The target was a bacterial iron-binding zinc finger CDGSH type domain-containing protein.

Target sequence: MTGRAPQPATIEACPNGPLLVRGDVELVDGDGRPIEKRRRTVALCRCGSSAIAPFCDGSHKAIGFVTPS

Starting antibody Fv, numbered sequentially along each chain (H: heavy, L: light, target residues unprefixed): VH: QVQLQQSGPRLVRPSQTLSLTCAISGDSDDGVAASTSWIRQSPSRGLEWLGRTHEFLPGSNDYAVSVKSRITVNPDTSRNQFTLQLNSVTPEDTALYYCARWELLPGDYELYYWGQGTLVTVSS VL: QSALTQPASVSGSPGQSITISCTGTSSDVGSGRSVSWYQQHPDKAPKVLLYDVSKRPSGVSSRFSGSKSGNTASLTISGLQAEDQADYHCSSWTVSHQLVFGGGTKLTVL

All structures and outcomes here are computed predictions, unverified by experiment.

The first variant put proline in place of H:Asp29, which grazed Arg39, and tyrosine in place of H:Glu110, which lay against Lys61 and formed a salt bridge with it. The calculation strongly disfavored the pair and gave no reliable pose. Losing a negative charge beside the lysine may have contributed.

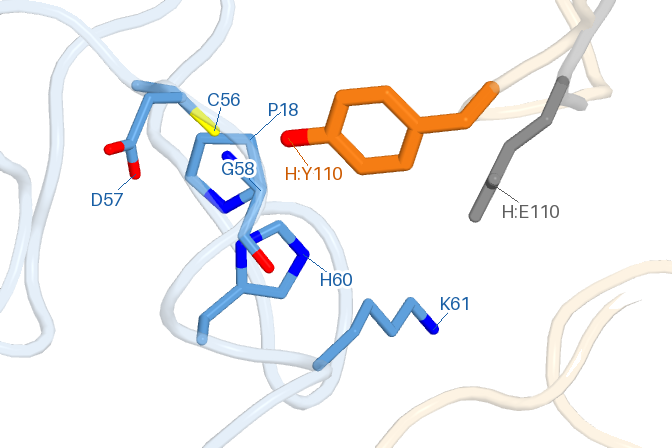
Tyrosine in place of H:Glu110 near His60 and Lys61, with the old side chain gray, the new one orange and target residues blue. Throughout, dashed lines are the polar contacts of just the one model drawn; some don't hold up in repeat predictions, and the text doesn't count them.

Next came tryptophan in place of H:Glu110, phenylalanine in place of L:Asp52 and tyrosine in place of L:His97. Both acids had paired with Lys61, while the histidine touched Ala51 and hydrogen-bonded to the Ser49 backbone. This was predicted to destabilize the complex greatly. The new contacts were uncertain, but neutral rings cannot replace salt bridges.

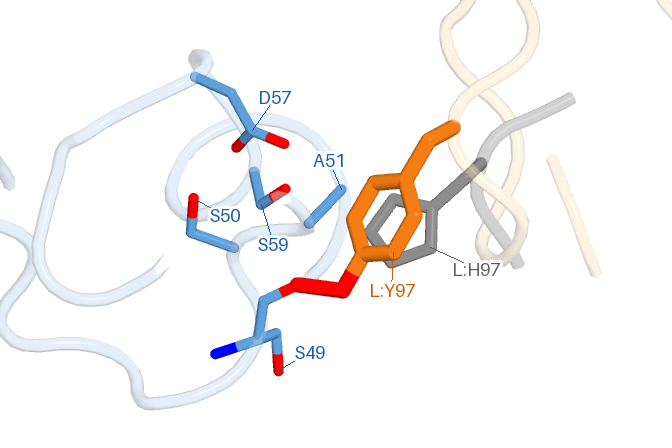
Tyrosine in place of L:His97, near Ser49 and Ala51.

Aspartate in place of H:Ser28, whose backbone hydrogen-bonded to Arg39, was combined with leucine in place of H:Gly31, which brushed Arg39 and Thr41. The variant was expected to reduce affinity. No dependable structure emerged to explain why.

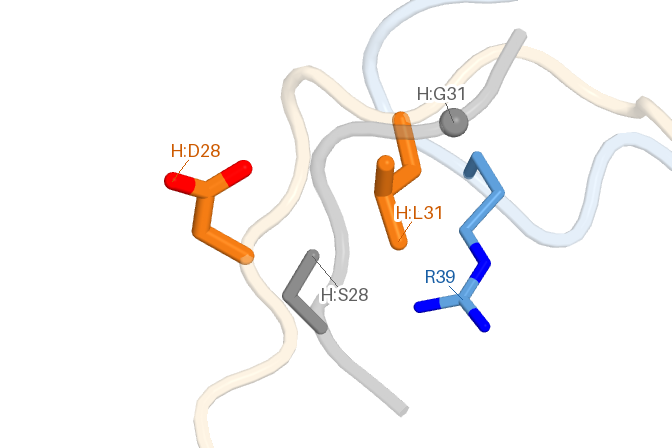
Leucine in place of H:Gly31 and aspartate in place of H:Ser28, beside Arg39.

Proline went in place of H:Arg52, a salt-bridge partner of Asp57, and arginine in place of L:Ser31, which had no lasting target contact. The edits were predicted to be very damaging, and the pose was unresolved. Proline removed the charge and may also have distorted the backbone.

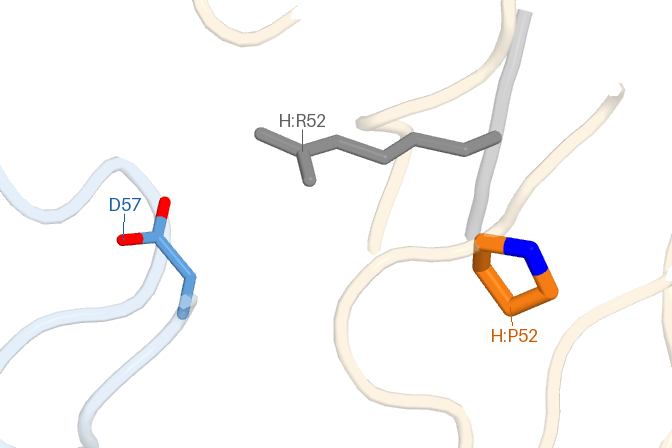
Proline in place of H:Arg52, beside Asp57.

Another variant had glutamate in place of H:Gly31, near Arg39 and Thr41; lysine in place of H:His54, which rested on Ile52; and glutamine in place of L:Asp52, a partner of Lys61. It was disfavored by the calculation. With no clear pose, the lost salt bridge was only one possible cause.

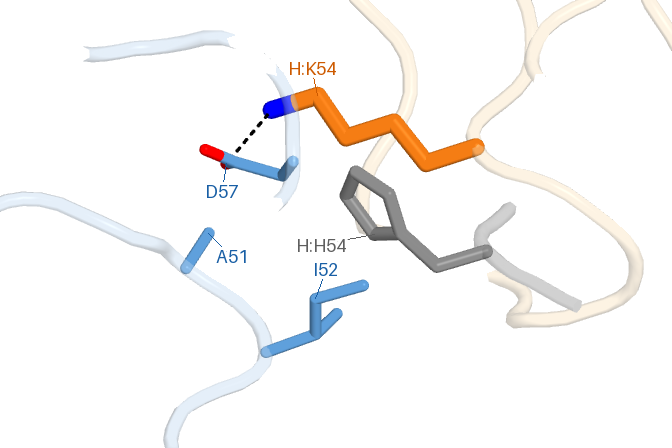
Lysine in place of H:His54, near Ile52 and Asp57.

Tyrosine in place of H:Asp30, serine in place of H:Gly31 and tyrosine in place of H:Leu104 changed residues that only skimmed the target, the first two around Arg39 and the third at Cys56 and Lys61. A large drop in affinity was predicted. The antibody could not be placed confidently, perhaps because the rings needed more room.

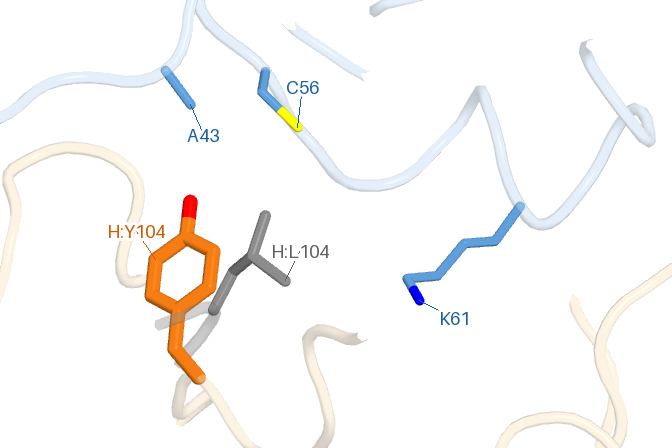
Tyrosine in place of H:Leu104, overlaid on the earlier design's pose near Ala43, Cys56 and Lys61.

Tryptophan in place of H:Glu110 returned, now with leucine in place of L:His97, altering the contacts with Lys61 and with Ser49 and Ala51, respectively. The calculation heavily disfavored this variant and left its geometry uncertain. Neither new side chain could reproduce the original polar interaction, a plausible cost.

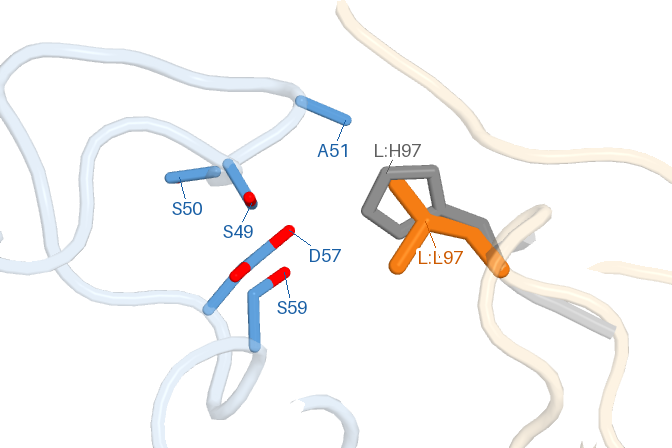
Leucine in place of L:His97, near Ser49 and Ala51.

Alanine in place of H:Gly31, at the edge of Arg39 and Thr41, came with tyrosine in place of H:His54, against Ile52. The pair was predicted to stabilize the complex, making this the best design so far. Alanine kept the same light contacts, tyrosine reached Asp57 as well as Ile52, and H:Ser28 gained a hydrogen bond to Arg39. The larger ring may have fitted this surface better, though neither edit was tested alone.

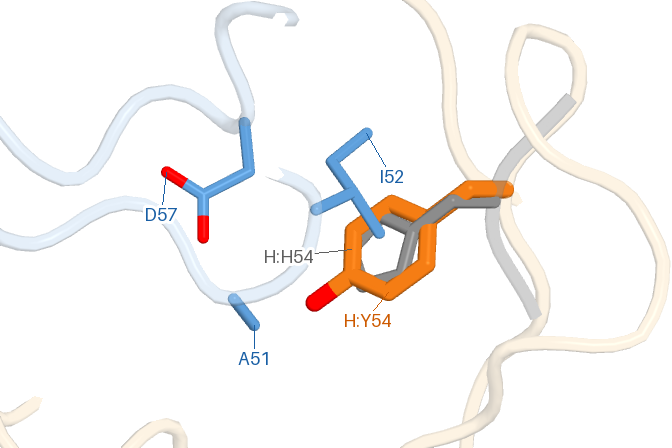
Tyrosine in place of H:His54, near Ala51, Ile52 and Asp57.

On that background, aspartate went in place of H:Leu57, glycine in place of H:Ser60 and phenylalanine in place of L:His97. The leucine had leaned on Ile52, the serine had grazed Ala51 and Ile52, and the histidine had bonded to Ser49. The predicted damage was severe, with no trustworthy pose. Losing either the hydrophobic contact or the hydrogen bond could have mattered.

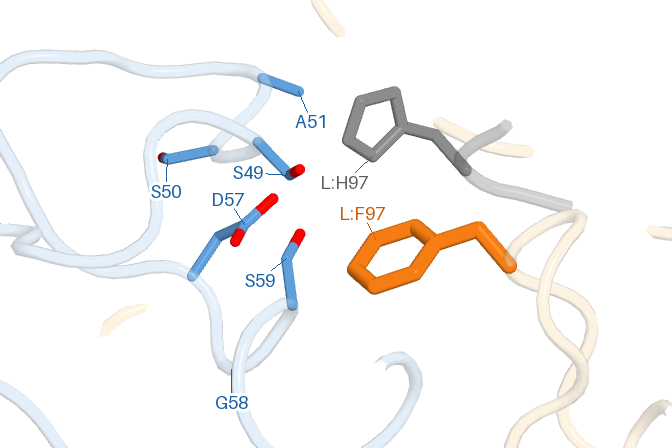
Phenylalanine in place of L:His97, near Ser49, Ala51 and Gly58.

Phenylalanine in place of L:His97, the partner of Ser49, was also paired with leucine in place of L:Gly32, which lightly touched Lys61 and Gly64. Expected affinity fell sharply, and the contacts could not be established. Every variant lacking this histidine fared badly, suggesting that its hydrogen bond mattered, although each carried other edits.

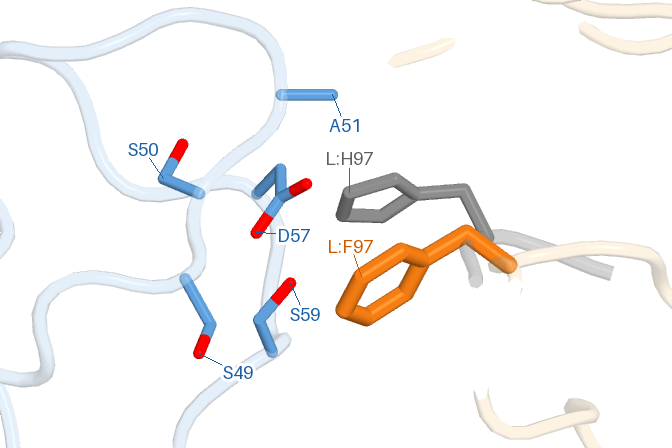
Phenylalanine in place of L:His97, near Ser49, Ser50 and Ala51.

Proline in place of H:Trp102, which covered Asp57 and Gly58, accompanied aspartate in place of L:Lys55, which sat near the like-charged Lys61. The combination was strongly disfavored by the calculation and yielded no settled pose. Losing the broad ring may have outweighed any relief from charge repulsion.

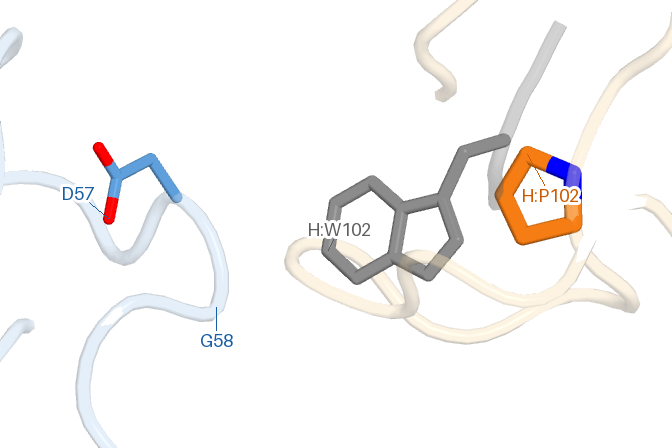
Proline in place of H:Trp102, beside Asp57 and Gly58.

The next variant carried serine in place of H:Asp30, tyrosine in place of H:Leu104 and leucine in place of L:Asp52. H:Asp30 had brushed Arg39, H:Leu104 had skimmed Pro18, Cys56, His60 and Lys61, and L:Asp52 had paired with Lys61. Marked destabilization was predicted. The arrangement was unclear, but removing acids beside positive target residues was a possible cause.

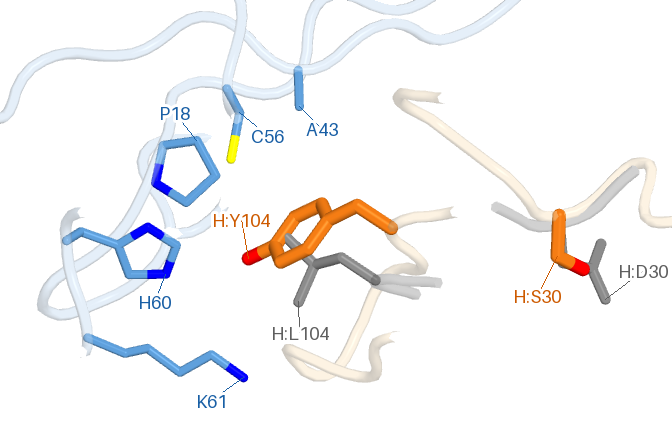
Tyrosine in place of H:Leu104 and serine in place of H:Asp30, with Pro18, Cys56 and Lys61.

Glutamate in place of H:Asp29, whose backbone now hydrogen-bonded to Arg39, was tried with threonine in place of H:Asp108, another salt-bridge partner of Lys61. These edits were expected to reduce affinity substantially. No firm pose was found, though Lys61 had again lost an acid, which may have been costly.

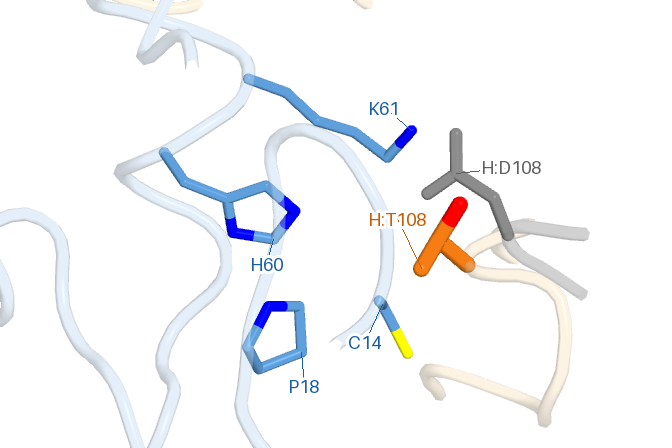
Threonine in place of H:Asp108, near His60 and Lys61.

Valine went in place of H:Leu57, against Ile52, and asparagine in place of H:Gly107, which had no consistent target contact. The calculation favored this variant, and both edits were carried forward. Valine touched Phe55 as well as Ile52, while asparagine found no steady partner. Elsewhere, L:Ser31 bonded to the Ala62 backbone, and L:Arg33 traded Ala62 and Ile63 for hydrogen bonds to the backbones of Asn16 and Lys61. Either the hydrophobic contact or this rearrangement could have helped.

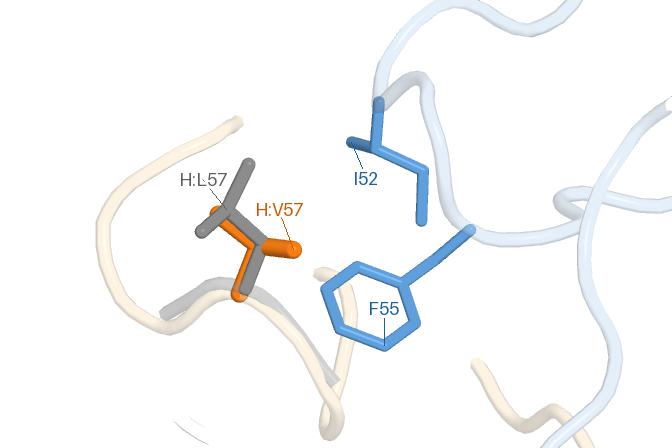
Valine in place of H:Leu57, beside Ile52 and Phe55.

Then came phenylalanine in place of H:Tyr54, which touched Ile52 and Asp57; aspartate in place of H:Phe56, which lay on Arg39 and Val42; and leucine back in place of H:Val57, against Ile52 and Phe55. The set was predicted to be advantageous and became the best design so far. H:Phe54 kept the tyrosine's contacts, and H:Leu57 touched only Ile52. H:Asp56 formed a salt bridge with Arg39, met Phe55 and hydrogen-bonded through its backbone to Arg38. Nearby, H:Arg52 regained its bridge to Asp57 and H:Glu55 settled against Arg39, while H:Ser28 lost its bonds to that arginine. An acid plausibly suited this positive loop, but its contribution was not isolated.

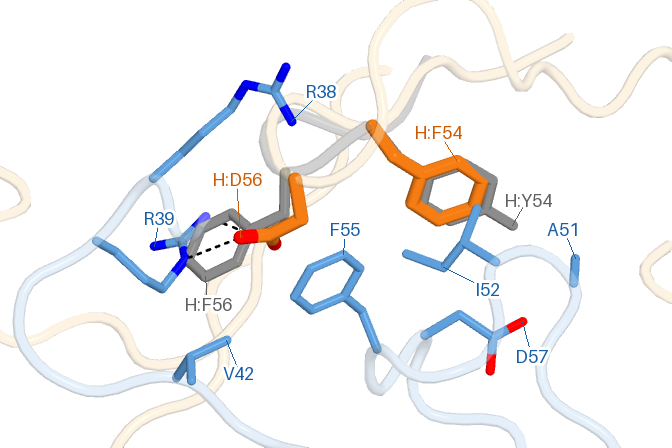
Aspartate in place of H:Phe56 and phenylalanine in place of H:Tyr54, with Arg38, Arg39, Ile52 and Asp57.

Glycine in place of H:Leu57 and serine in place of H:Pro58 changed residues resting on Ile52 and Arg38, respectively. This was predicted to destabilize the complex considerably. Glycine merely grazed Arg38, serine lay against Phe55, and the light chain lost its bond to Asn16 as L:Arg33 returned to Ala62 and Ile63. Less cover for Ile52 and a floppier loop were likely costs.

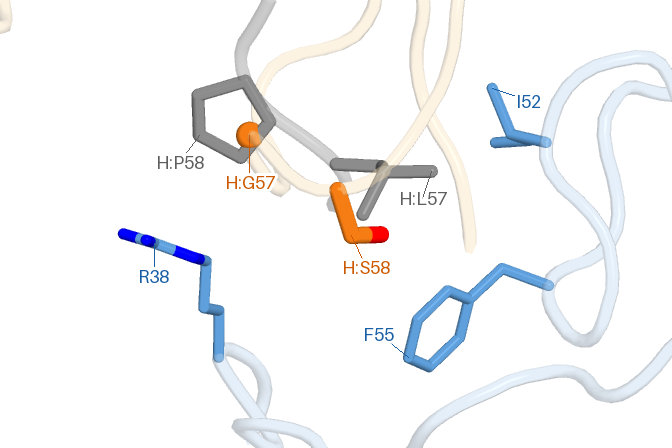
Glycine in place of H:Leu57 and serine in place of H:Pro58, with Arg38, Ile52 and Phe55.

Proline in place of H:Asp29, by now without a steady contact, was joined by asparagine in place of L:Ser31, which bonded to the Ala62 backbone. Lower affinity was expected. Proline made no lasting contact, asparagine only brushed Gly64, and L:Arg33 left Asn16 and Lys61 for Ala62 and Ile63. The disturbed light-chain hydrogen bonds may have been responsible.

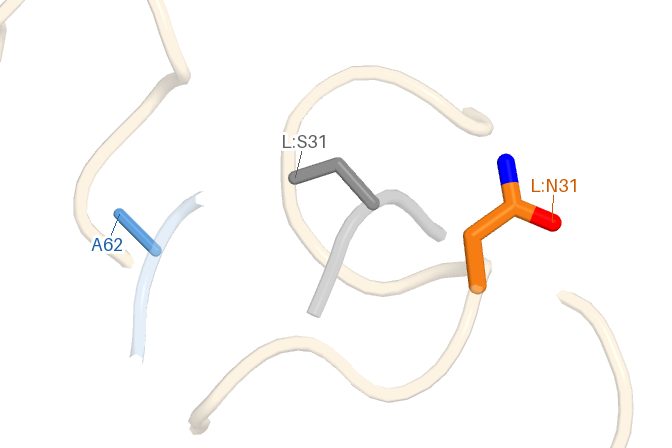
Asparagine in place of L:Ser31, beside Ala62.

Tyrosine went in place of H:Asp56, the partner of Arg38, Arg39 and Phe55, and serine in place of L:Thr94, which grazed Ala62. The calculation disfavored the pair. Serine kept that faint contact, while tyrosine spread across Leu27, Lys37, Arg38, Val42 and Phe55 and hydrogen-bonded to the backbone from Glu36 to Arg38. The salt bridge to Arg39 was gone, suggesting that matching charge was worth more here than a wider footprint.

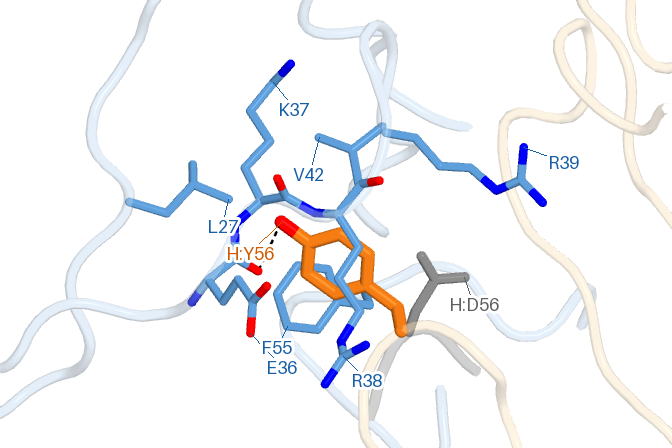
Tyrosine in place of H:Asp56, with Glu36, Lys37, Arg38, Arg39 and Phe55.

The best design overall carried alanine in place of H:Gly31, phenylalanine in place of H:His54, aspartate in place of H:Phe56 and asparagine in place of H:Gly107. The calculation strongly favored it over the start and modelled its interface with confidence.

Final sequence: VH: QVQLQQSGPRLVRPSQTLSLTCAISGDSDDAVAASTSWIRQSPSRGLEWLGRTFEDLPGSNDYAVSVKSRITVNPDTSRNQFTLQLNSVTPEDTALYYCARWELLPNDYELYYWGQGTLVTVSS VL: QSALTQPASVSGSPGQSITISCTGTSSDVGSGRSVSWYQQHPDKAPKVLLYDVSKRPSGVSSRFSGSKSGNTASLTISGLQAEDQADYHCSSWTVSHQLVFGGGTKLTVL

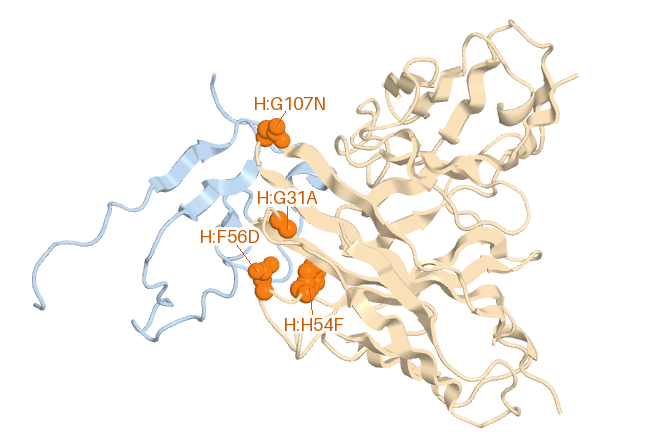
The whole final complex, with the target pale blue, the binder pale orange and side chains that differ from the start as orange spheres.

Against this target, the predictions favored acids facing its positive residues: H:Glu55 and H:Asp56 at Arg39, and H:Asp108, H:Glu110 and L:Asp52 around Lys61. They also favored an aromatic ring at H:54 and leucine or valine at H:57 against Ile52, with positive H:Arg52 and broad H:Trp102 meeting Asp57. Small hydrophobic residues supplied further contact, H:Val32 with Leu20, Thr41 and Ala43, and L:Val95 with Ile63, while polar L:Ser31, L:Arg33 and L:His97 hydrogen-bonded to the target's backbone.

The predictions argued against removing an acid from around Lys61, replacing L:His97, putting proline at H:52 or H:102 or tyrosine at H:104, and stripping the hydrophobic side chain from H:57. Because every variant combined edits, these preferences were inferred from patterns rather than shown one residue at a time.